# Mutating a minibinder against 5-hydroxyisourate hydrolase

The target is 5-hydroxyisourate hydrolase from Herpotrichiellaceae, and the binder is a 90-residue minibinder.

Target sequence: MASPITCHVLNTLSGTPASGLKATLTLLSPDGSTSAQPTVSFAAVTNEDGRVKDWEQSAGRSVSDVMERYSHGERIAWSIKFEVGAWYEEKGIESFWPEVEVKFYVKKGERHYHVPVLVGPWTYTTYRGS

Starting binder sequence: GKERTVHIKAKKKDGIYTMDAKINDKITITAQIPPRSAKAEKPDPKAIRKLLKLLKDDDEAKIALLAAVFAQQHVDLPDGDYDVRFTLPQ

Backbone model:
């Protein structure tokens, strides 16, 4: 079952997918300034293609369950945090970034979000296509 | 090769170079490049070619990659707006 929130991470240093990268998806406040209370987070590790297609359940709830419950406002912020520092360190590569966090809005009535990221030890790039 | 023009806003603040790029009002690209106090890694053309092959059906991702490479190569651009033309490889 595919998650309503997916991501894809490519390592620009090696020219390959960023496989085995730890990622944490977190529900934030409506303006994205703080985490929701209580904290709602989901964990995953990118697959061999550098993708997260599904997240571990949190307290017995899926990402879909939480999105439905917190969809009453016009929009709400979420973030994905990628542990790129540890990931590069395991490869003997020094990273300027201990982690990379990408914030995005989830709107009422939209069912799918894809978060693409290009990582490097000294740069990262994200984009949103239509 | 298909050509795409990317509007890039270059800005440097507190030593961090930010390059925001926009393609046909549909794609927003943000690259963050830190101050260079250590030896900077240059993009390896072989690695970039591998990614372009991997992304061959996704023109938006290819343009994002090329814009990210551009940002790494031009961290000393003055603040301002630029139109940069990229030719997508076949």

## The site

In the starting design, binder strand 3 lies alongside a target strand, with backbone hydrogen bonds from binder Thr28, Thr30 and Gln32 to target Arg128, Thr126 and Tyr124. The loop that follows meets the target's aromatic Phe96, Trp97 and Trp122. Binder helix 1 covers the target stretch from Leu10 to Pro17, while helix 2 rests against target Leu118, Thr123, Thr125 and Tyr127.

All structures here are computer models, and every binding outcome is predicted from them, not measured. Each round mutates the parent sequence, the best binder so far, and is judged against it.

## Round 1: Glu41 to Thr, Lys50 to Ile, Leu65 to Ile

Binder Glu41, in the loop, grazes target Leu13 and Trp122. Lys50, in helix 1, hydrogen-bonds to the target's Ser14 backbone and lies against Gly15. Leu65, in helix 2, contacts target Leu118.

The variant scores below the parent sequence and is dropped. Its placement on the target is too uncertain to read contacts from. An isoleucine side chain cannot make the lysine's hydrogen bond, which may contribute.

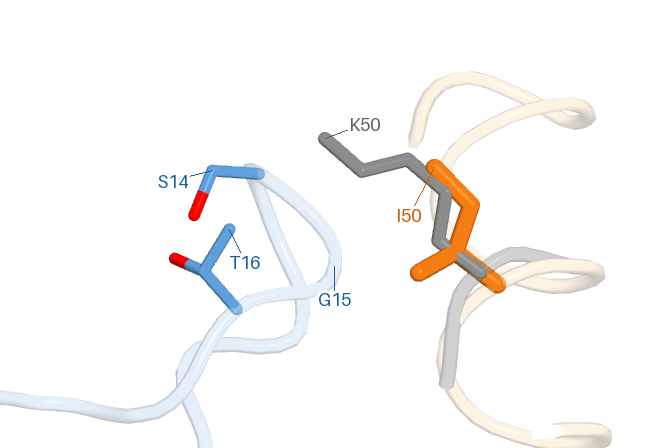
Binder Lys50 to Ile beside target Ser14, Gly15 and Thr16, with the old side chain gray, the new one orange and target residues blue. The close-ups each come from a single predicted structure, whose polar contacts are dashed; the discussion ignores those that don't recur across predictions.

## Round 2: Ile29 to Val, Glu41 to Trp, Leu51 to Trp

Binder Ile29, on strand 3, touches target Tyr127, and Glu41 skims target Leu13 and Trp122. Leu51, in helix 1, nestles among target Leu10, Thr12, Gly15 and Thr16.

This is a far poorer predicted binder, so the parent stays. No reliable binding arrangement emerges. Crowding by tryptophan at the already enclosed position 51 is plausible, though the other mutations could also matter.

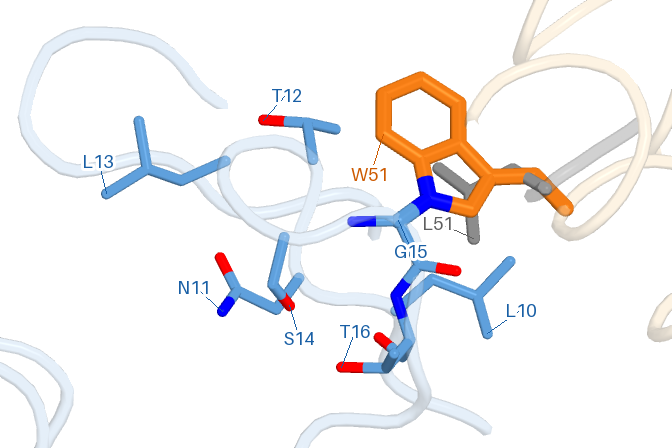
Binder Leu51 to Trp with the target stretch from Leu10 to Thr16.

## Round 3: Gln32 to Lys, Pro34 to Trp, Glu60 to Tyr

Binder Gln32 pairs with target Tyr124 and touches Trp97. Pro34 sits against the target's Phe96, Trp97 and Trp122. Glu60, in helix 2, only brushes target Tyr127, Gly129 and Ser130.

Together the mutations are predicted to stabilize the complex, and they become part of the parent. Lys32 keeps the pairing and adds a hydrogen bond involving the backbone with target Thr123. Trp34 touches target Phe96 and Trp122 and bonds backbone to backbone with the latter. Tyr60 remains peripheral. Binder Ile27 and Ser37 gain contacts, while Ile33 loses its contact and Gln72 its hydrogen bond with target Thr123.

Proline lacks a backbone NH, so replacing it may let the strand pairing extend, although no mutation is isolated here.

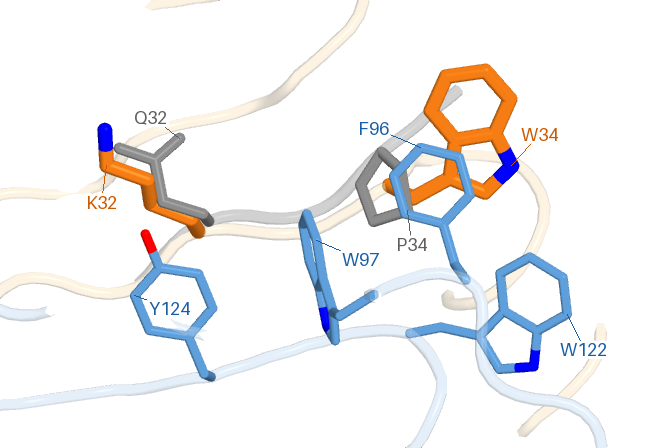
Binder Gln32 to Lys and Pro34 to Trp with target Phe96, Trp97, Trp122 and Tyr124.

## Round 4: Ile27 to Val, Ile29 to Trp, Ala47 to Arg

On strand 3, binder Ile27 meets target Gly129 and Ile29 meets target Tyr127. Binder Ala47, in helix 1, sits against target Ser14.

The design scores far below the parent and is discarded. The model cannot dock it convincingly. Two interface side chains grow considerably, and either might obstruct a close approach.

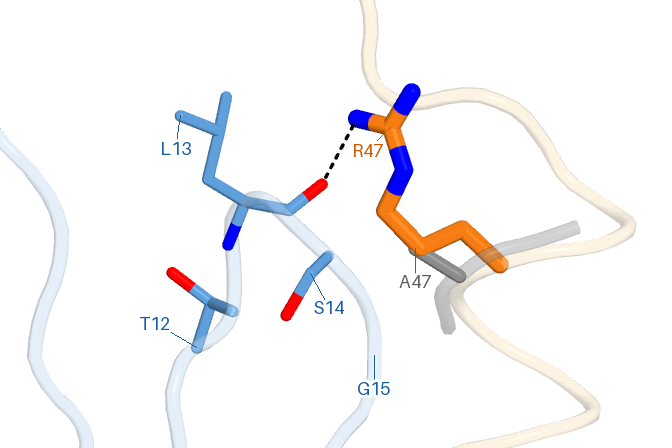
Binder Ala47 to Arg near target Thr12, Leu13, Ser14 and Gly15.

## Round 5: Leu51 to Phe

Binder Leu51 fills the space between target Leu10, Thr12, Gly15 and Thr16.

This mutation alone is predicted to destabilize the complex greatly, and leucine stays. As with tryptophan in round 2, no trustworthy complex results. Phenylalanine is also hydrophobic, so the likely problem is shape: a broad, rigid ring may not fit where leucine does.

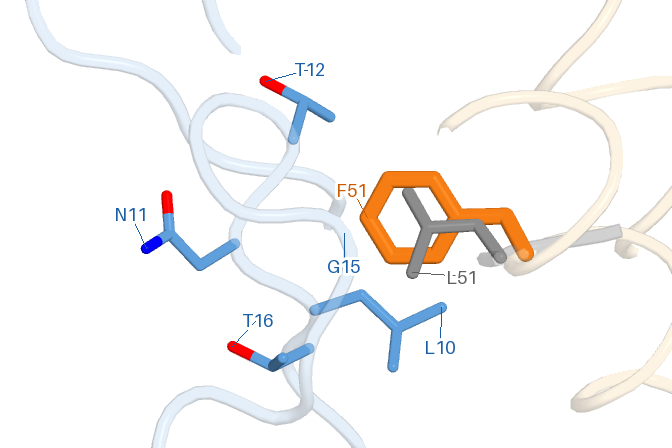
Binder Leu51 to Phe among target Leu10, Asn11, Thr12, Gly15 and Thr16.

## Round 6: Ser37 to Lys

Binder Ser37, in the loop, lies against target Trp122.

The lysine variant is a better predicted binder and becomes the parent. Lys37 retains that contact, and binder Ile16 now reaches target Phe96. Lysine's long aliphatic stem and positive tip both suit an aromatic face, which may explain the gain.

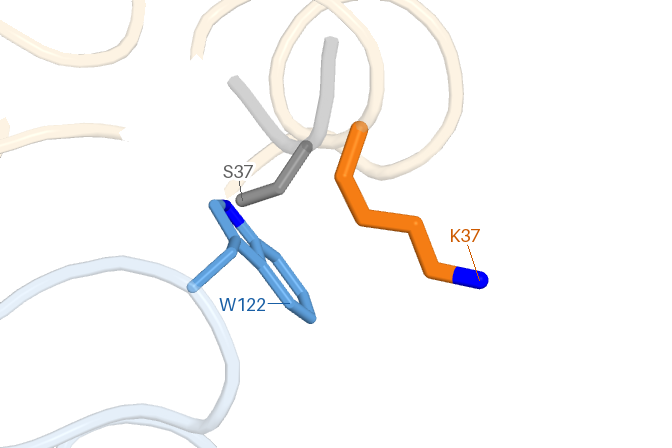
Binder Ser37 to Lys beside target Trp122.

## Round 7: Asp25 to Phe, Ala31 to Pro, Leu65 to Phe

Binder Asp25, just before strand 3, has a backbone hydrogen bond with target Ser130. Ala31, within the strand, touches target Thr125, and Leu65 touches target Leu118.

The result is a much poorer predicted binder, which is set aside. Its position on the target is unresolved. Proline could disrupt the paired strand, and phenylalanine could overfill position 65, but these effects cannot be separated.

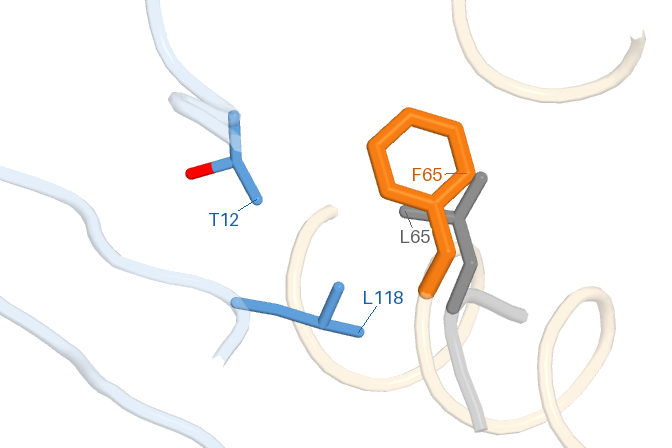
Binder Leu65 to Phe near target Thr12 and Leu118.

## Round 8: Glu41 to Thr

In the current parent, binder Glu41 rests against target Trp122.

Threonine scores below glutamate and is not adopted. It still touches Trp122, so the contacts do not explain the drop.

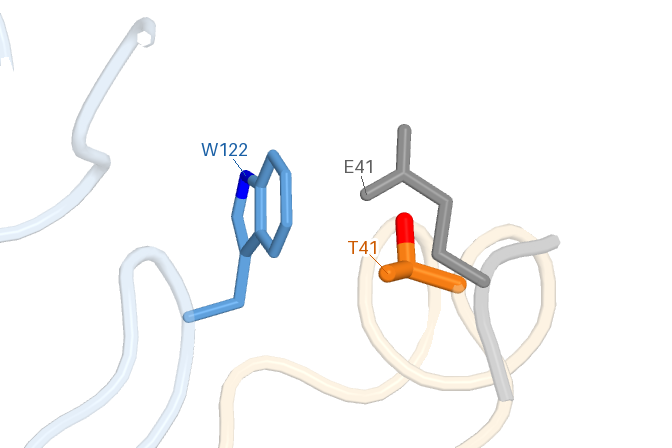
Binder Glu41 to Thr beside target Trp122.

## Round 9: Lys26 to Arg, Ile29 to Leu, Tyr60 to Arg

Binder Lys26, on strand 3, bonds through the backbone with target Ser130. Ile29 contacts target Tyr127, which binder Tyr60 only grazes.

The variant scores about level with the parent, which is retained. Arg26 loses the Ser130 bonding, and binder Ala61 leaves target Tyr127. Meanwhile Leu29 spans target Thr125 and Tyr127, and Arg60 reaches target Gly129. Gains and losses may cancel.

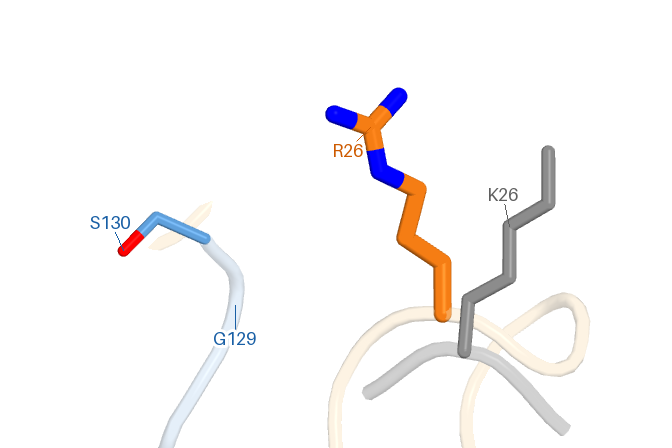
Binder Lys26 to Arg near target Gly129 and Ser130.

## Round 10: Ile27 to Met, Arg36 to Gly, Lys50 to Arg

Binder Ile27 now has only glancing contact with target Arg128, Gly129 and Ser130. Arg36, in the loop, has no consistent partner. Lys50 bonds to the target's Ser14 backbone and touches Gly15.

This combination scores above the parent and replaces it. Met27 settles against target Tyr127 and Gly129, and binder Tyr60 also reaches Gly129. Arg50 preserves the lysine's contacts, while Gly36 stays clear of the target. Flexible methionine may fill this edge better, though the credit belongs to the set.

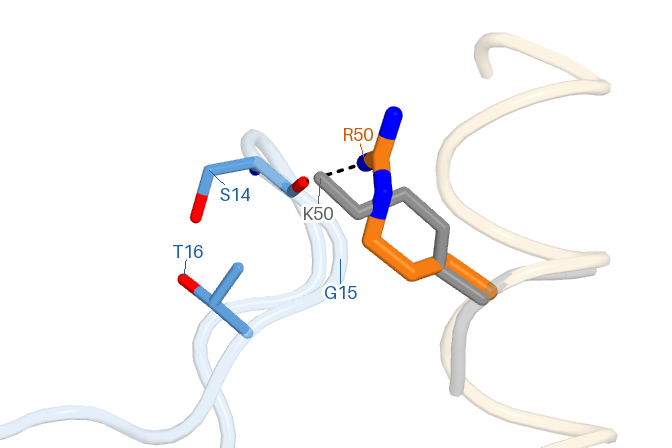
Binder Lys50 to Arg with target Ser14, Gly15 and Thr16.

## Round 11: Ile16 to Leu, Lys37 to Val, Leu54 to Gly

Binder Ile16, on strand 2, touches target Phe96 and Trp97. Lys37 lies against target Trp122, and Leu54, in helix 1, against target Pro17.

These mutations are predicted to destabilize the complex severely and are rejected. Val37 keeps its contact, but Leu16 only skims target Trp97 and Gly54 loses its partner. Binder Arg50, Leu55 and Ala61 also lose packing. Glycine removes a hydrophobic side chain and favors helices poorly, so helix 1 may loosen.

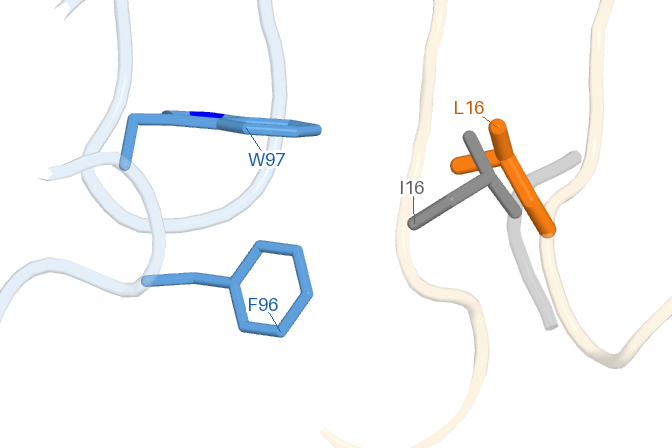
Binder Ile16 to Leu near target Phe96 and Trp97.

## Round 12: Lys26 to Pro, Ala47 to Leu, Leu54 to Arg

Binder Lys26 pairs with target Ser130, Ala47 touches target Ser14, and Leu54 covers target Pro17.

The variant falls far below the parent in score and goes no further. Pro26 loses the backbone pairing, and binder Arg50 slips off target Gly15. Leu47 and Arg54 keep the old contacts, and Arg54 even adds a salt bridge with target Asp49. Any benefit from that bridge seems outweighed, perhaps by proline in the strand or extra bulk at position 47.

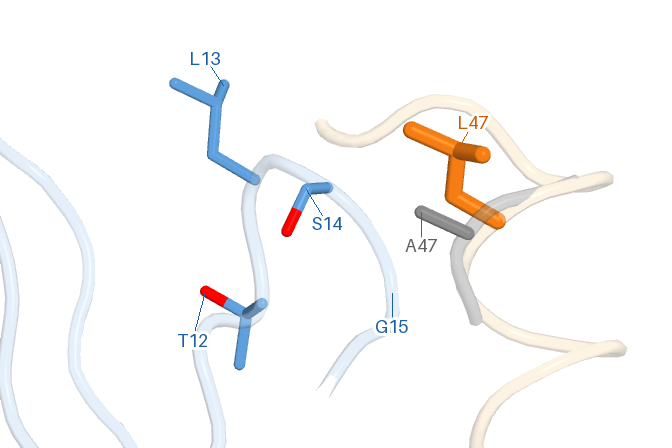
Binder Ala47 to Leu near target Thr12, Leu13, Ser14 and Gly15.

## Round 13: Ala38 to Val, Arg50 to Lys, Leu54 to Ile

Binder Ala38, in the loop, brushes target Trp122. Arg50 engages target Ser14 and Gly15, and Leu54 meets target Pro17.

This is a poorer predicted binder, leaving the parent unchanged. Val38 makes fuller contact with Trp122, while Lys50 and Ile54 keep their partners. The contacts offer no explanation for the decline.

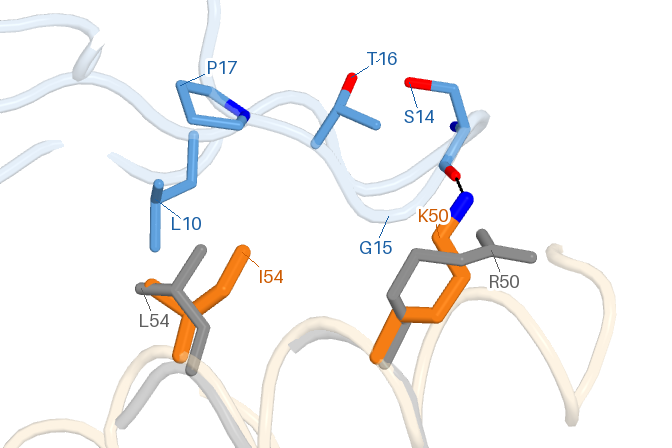
Binder Arg50 to Lys and Leu54 to Ile with target Leu10, Ser14, Gly15, Thr16 and Pro17.

## Round 14: Trp34 to Ala, Glu41 to Thr, Tyr60 to Glu

Binder Trp34 touches target Phe96 and Trp122 and shares a backbone hydrogen bond with Trp122. Glu41 also contacts target Trp122, and Tyr60 meets target Gly129.

The new design is a better predicted binder and takes over as parent. Ala34 keeps the backbone bond and touches target Phe96, Trp97 and Trp122. Thr41 adds target Pro121, while Glu60 makes only slight contact. Binder Lys37 gains a salt bridge with target Glu94, Pro35 reaches target Phe96, and Lys26 rests against target Ser130. Binder Ala47 leaves target Ser14.

A small residue at 34 may let the loop seat more closely, suggesting that the earlier tryptophan's ring was dispensable. Thr41 scored lower on its own in round 8, so either its effect depends on context or the other mutations outweigh it.

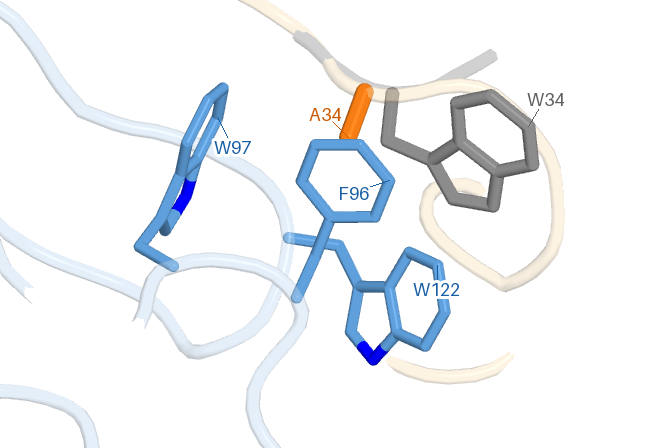
Binder Trp34 to Ala with target Phe96, Trp97 and Trp122.

## Round 15: Ala31 to Ser

Binder Ala31 faces target Thr125.

The score is essentially unchanged, and alanine stays. Ser31 hydrogen-bonds to Thr125, but that bond may only repay the cost of removing water from the hydroxyl.

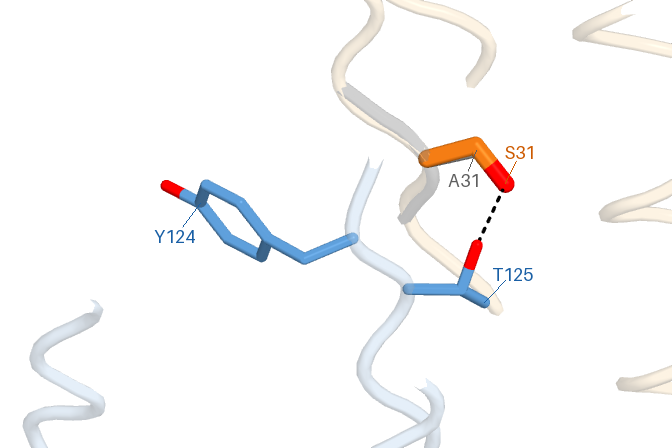
Binder Ala31 to Ser beside target Tyr124 and Thr125.

## Round 16: Arg4 to Tyr, Lys26 to Asn, Lys32 to Val

Binder Arg4, on strand 1, has no regular target contact. Lys26 pairs with target Ser130, and Lys32 bonds with target Thr123 and Tyr124.

Predicted binding is about the same, so the parent stands. Tyr4 stays off the interface, Asn26 and Val32 preserve the hydrogen bonds, and Val32 adds contact with target Trp97. Because those bonds involve the backbone, these positions probably tolerate several side chains.

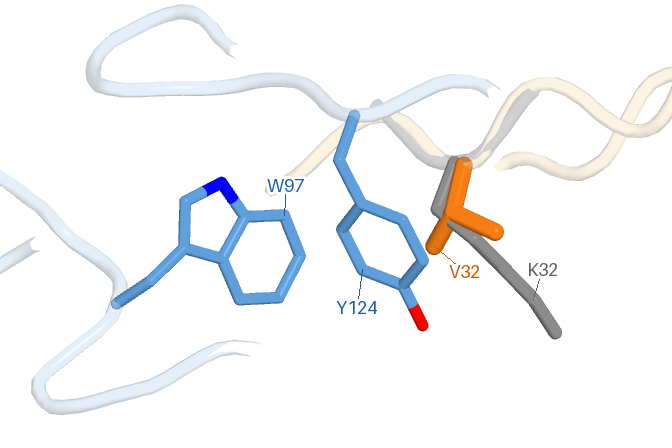
Binder Lys32 to Val with target Trp97 and Tyr124.

## Round 17: Lys32 to Glu, Ala38 to Ser, Leu65 to Glu

Binder Lys32 engages target Thr123 and Tyr124, Ala38 grazes target Trp122, and Leu65 lies against target Leu118.

The trio is predicted to destabilize the complex markedly and is not kept. Glu32 retains the pairing and adds a hydrogen bond to target Tyr124, and Ser38 remains marginal. Glu65 only skims target Thr12 and Leu118. Among other shifts, binder Ile16 leaves target Phe96 and the Lys37 salt bridge disappears. A charge placed against hydrophobic Leu118 is a likely contributor.

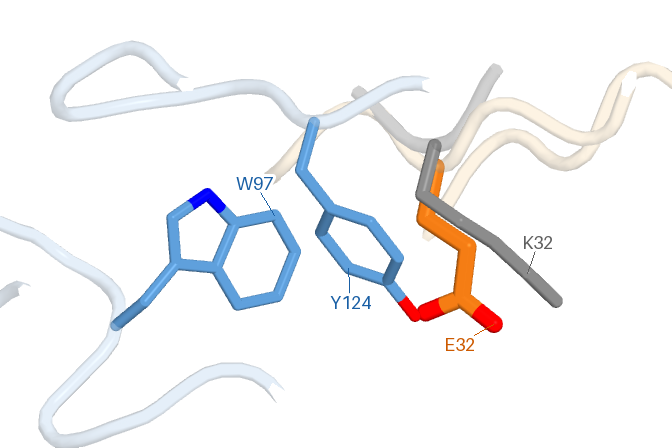
Binder Lys32 to Glu with target Trp97 and Tyr124.

## Round 18: Gln72 to Asn

Binder Gln72, in helix 2, rests against target Thr123.

Asparagine scores below glutamine, which is retained. Shorter by one methylene, it hardly reaches Thr123. Binder Lys37 also loses its salt bridge, and Thr41 its contact with target Pro121. The longer side chain probably helps hold this region in place.

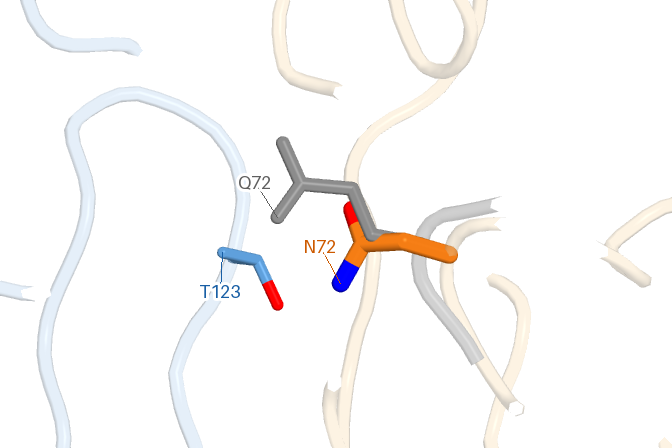
Binder Gln72 to Asn beside target Thr123.

## What the target wants from a binder

The best design comes from round 14. It is a far better predicted binder than the start, with a confidently modeled interface. It carries Ile27 to Met, Gln32 to Lys, Pro34 to Ala, Arg36 to Gly, Ser37 to Lys, Glu41 to Thr and Lys50 to Arg.

Final binder sequence: GKERTVHIKAKKKDGIYTMDAKINDKMTITAKIAPGKAKATKPDPKAIRRLLKLLKDDDEAKIALLAAVFAQQHVDLPDGDYDVRFTLPQ

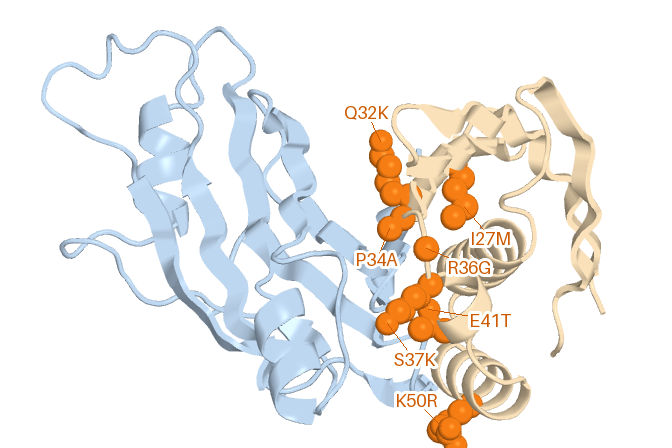
The final complex, with the target pale blue, the binder pale orange and side chains that differ from the start as orange spheres.

The predictions favor an unbroken binder strand whose positions 26, 28, 30, 32 and 34 pair with the target backbone from Ser130 to Trp122. Side chains can vary at 26 and 32. Binder Met27 and Ile29 supply hydrophobic contact with target Tyr127, and a small residue suits position 31 opposite target Thr125.

In the binder loop, the favored design has alanine at 34 against the target's aromatic cluster and lysine at 37, within reach of target Trp122 and Glu94. Lys37 is the only gain shown by a single mutation.

In the binder helices, the models favor a hydrogen-bond donor such as arginine at 50 for the target's Ser14 and Gly15 backbone, leucine at 51, 54 and 65, and the reach of glutamine at 72. Alanines at 61, 64 and 68 lie close against the target strand.

The clearest thing to avoid is an aromatic ring at binder position 51. Proline within strand 3, bulk at 47, glycine at 54 and charge at 65 also accompany large predicted losses, though each was tried only alongside other mutations.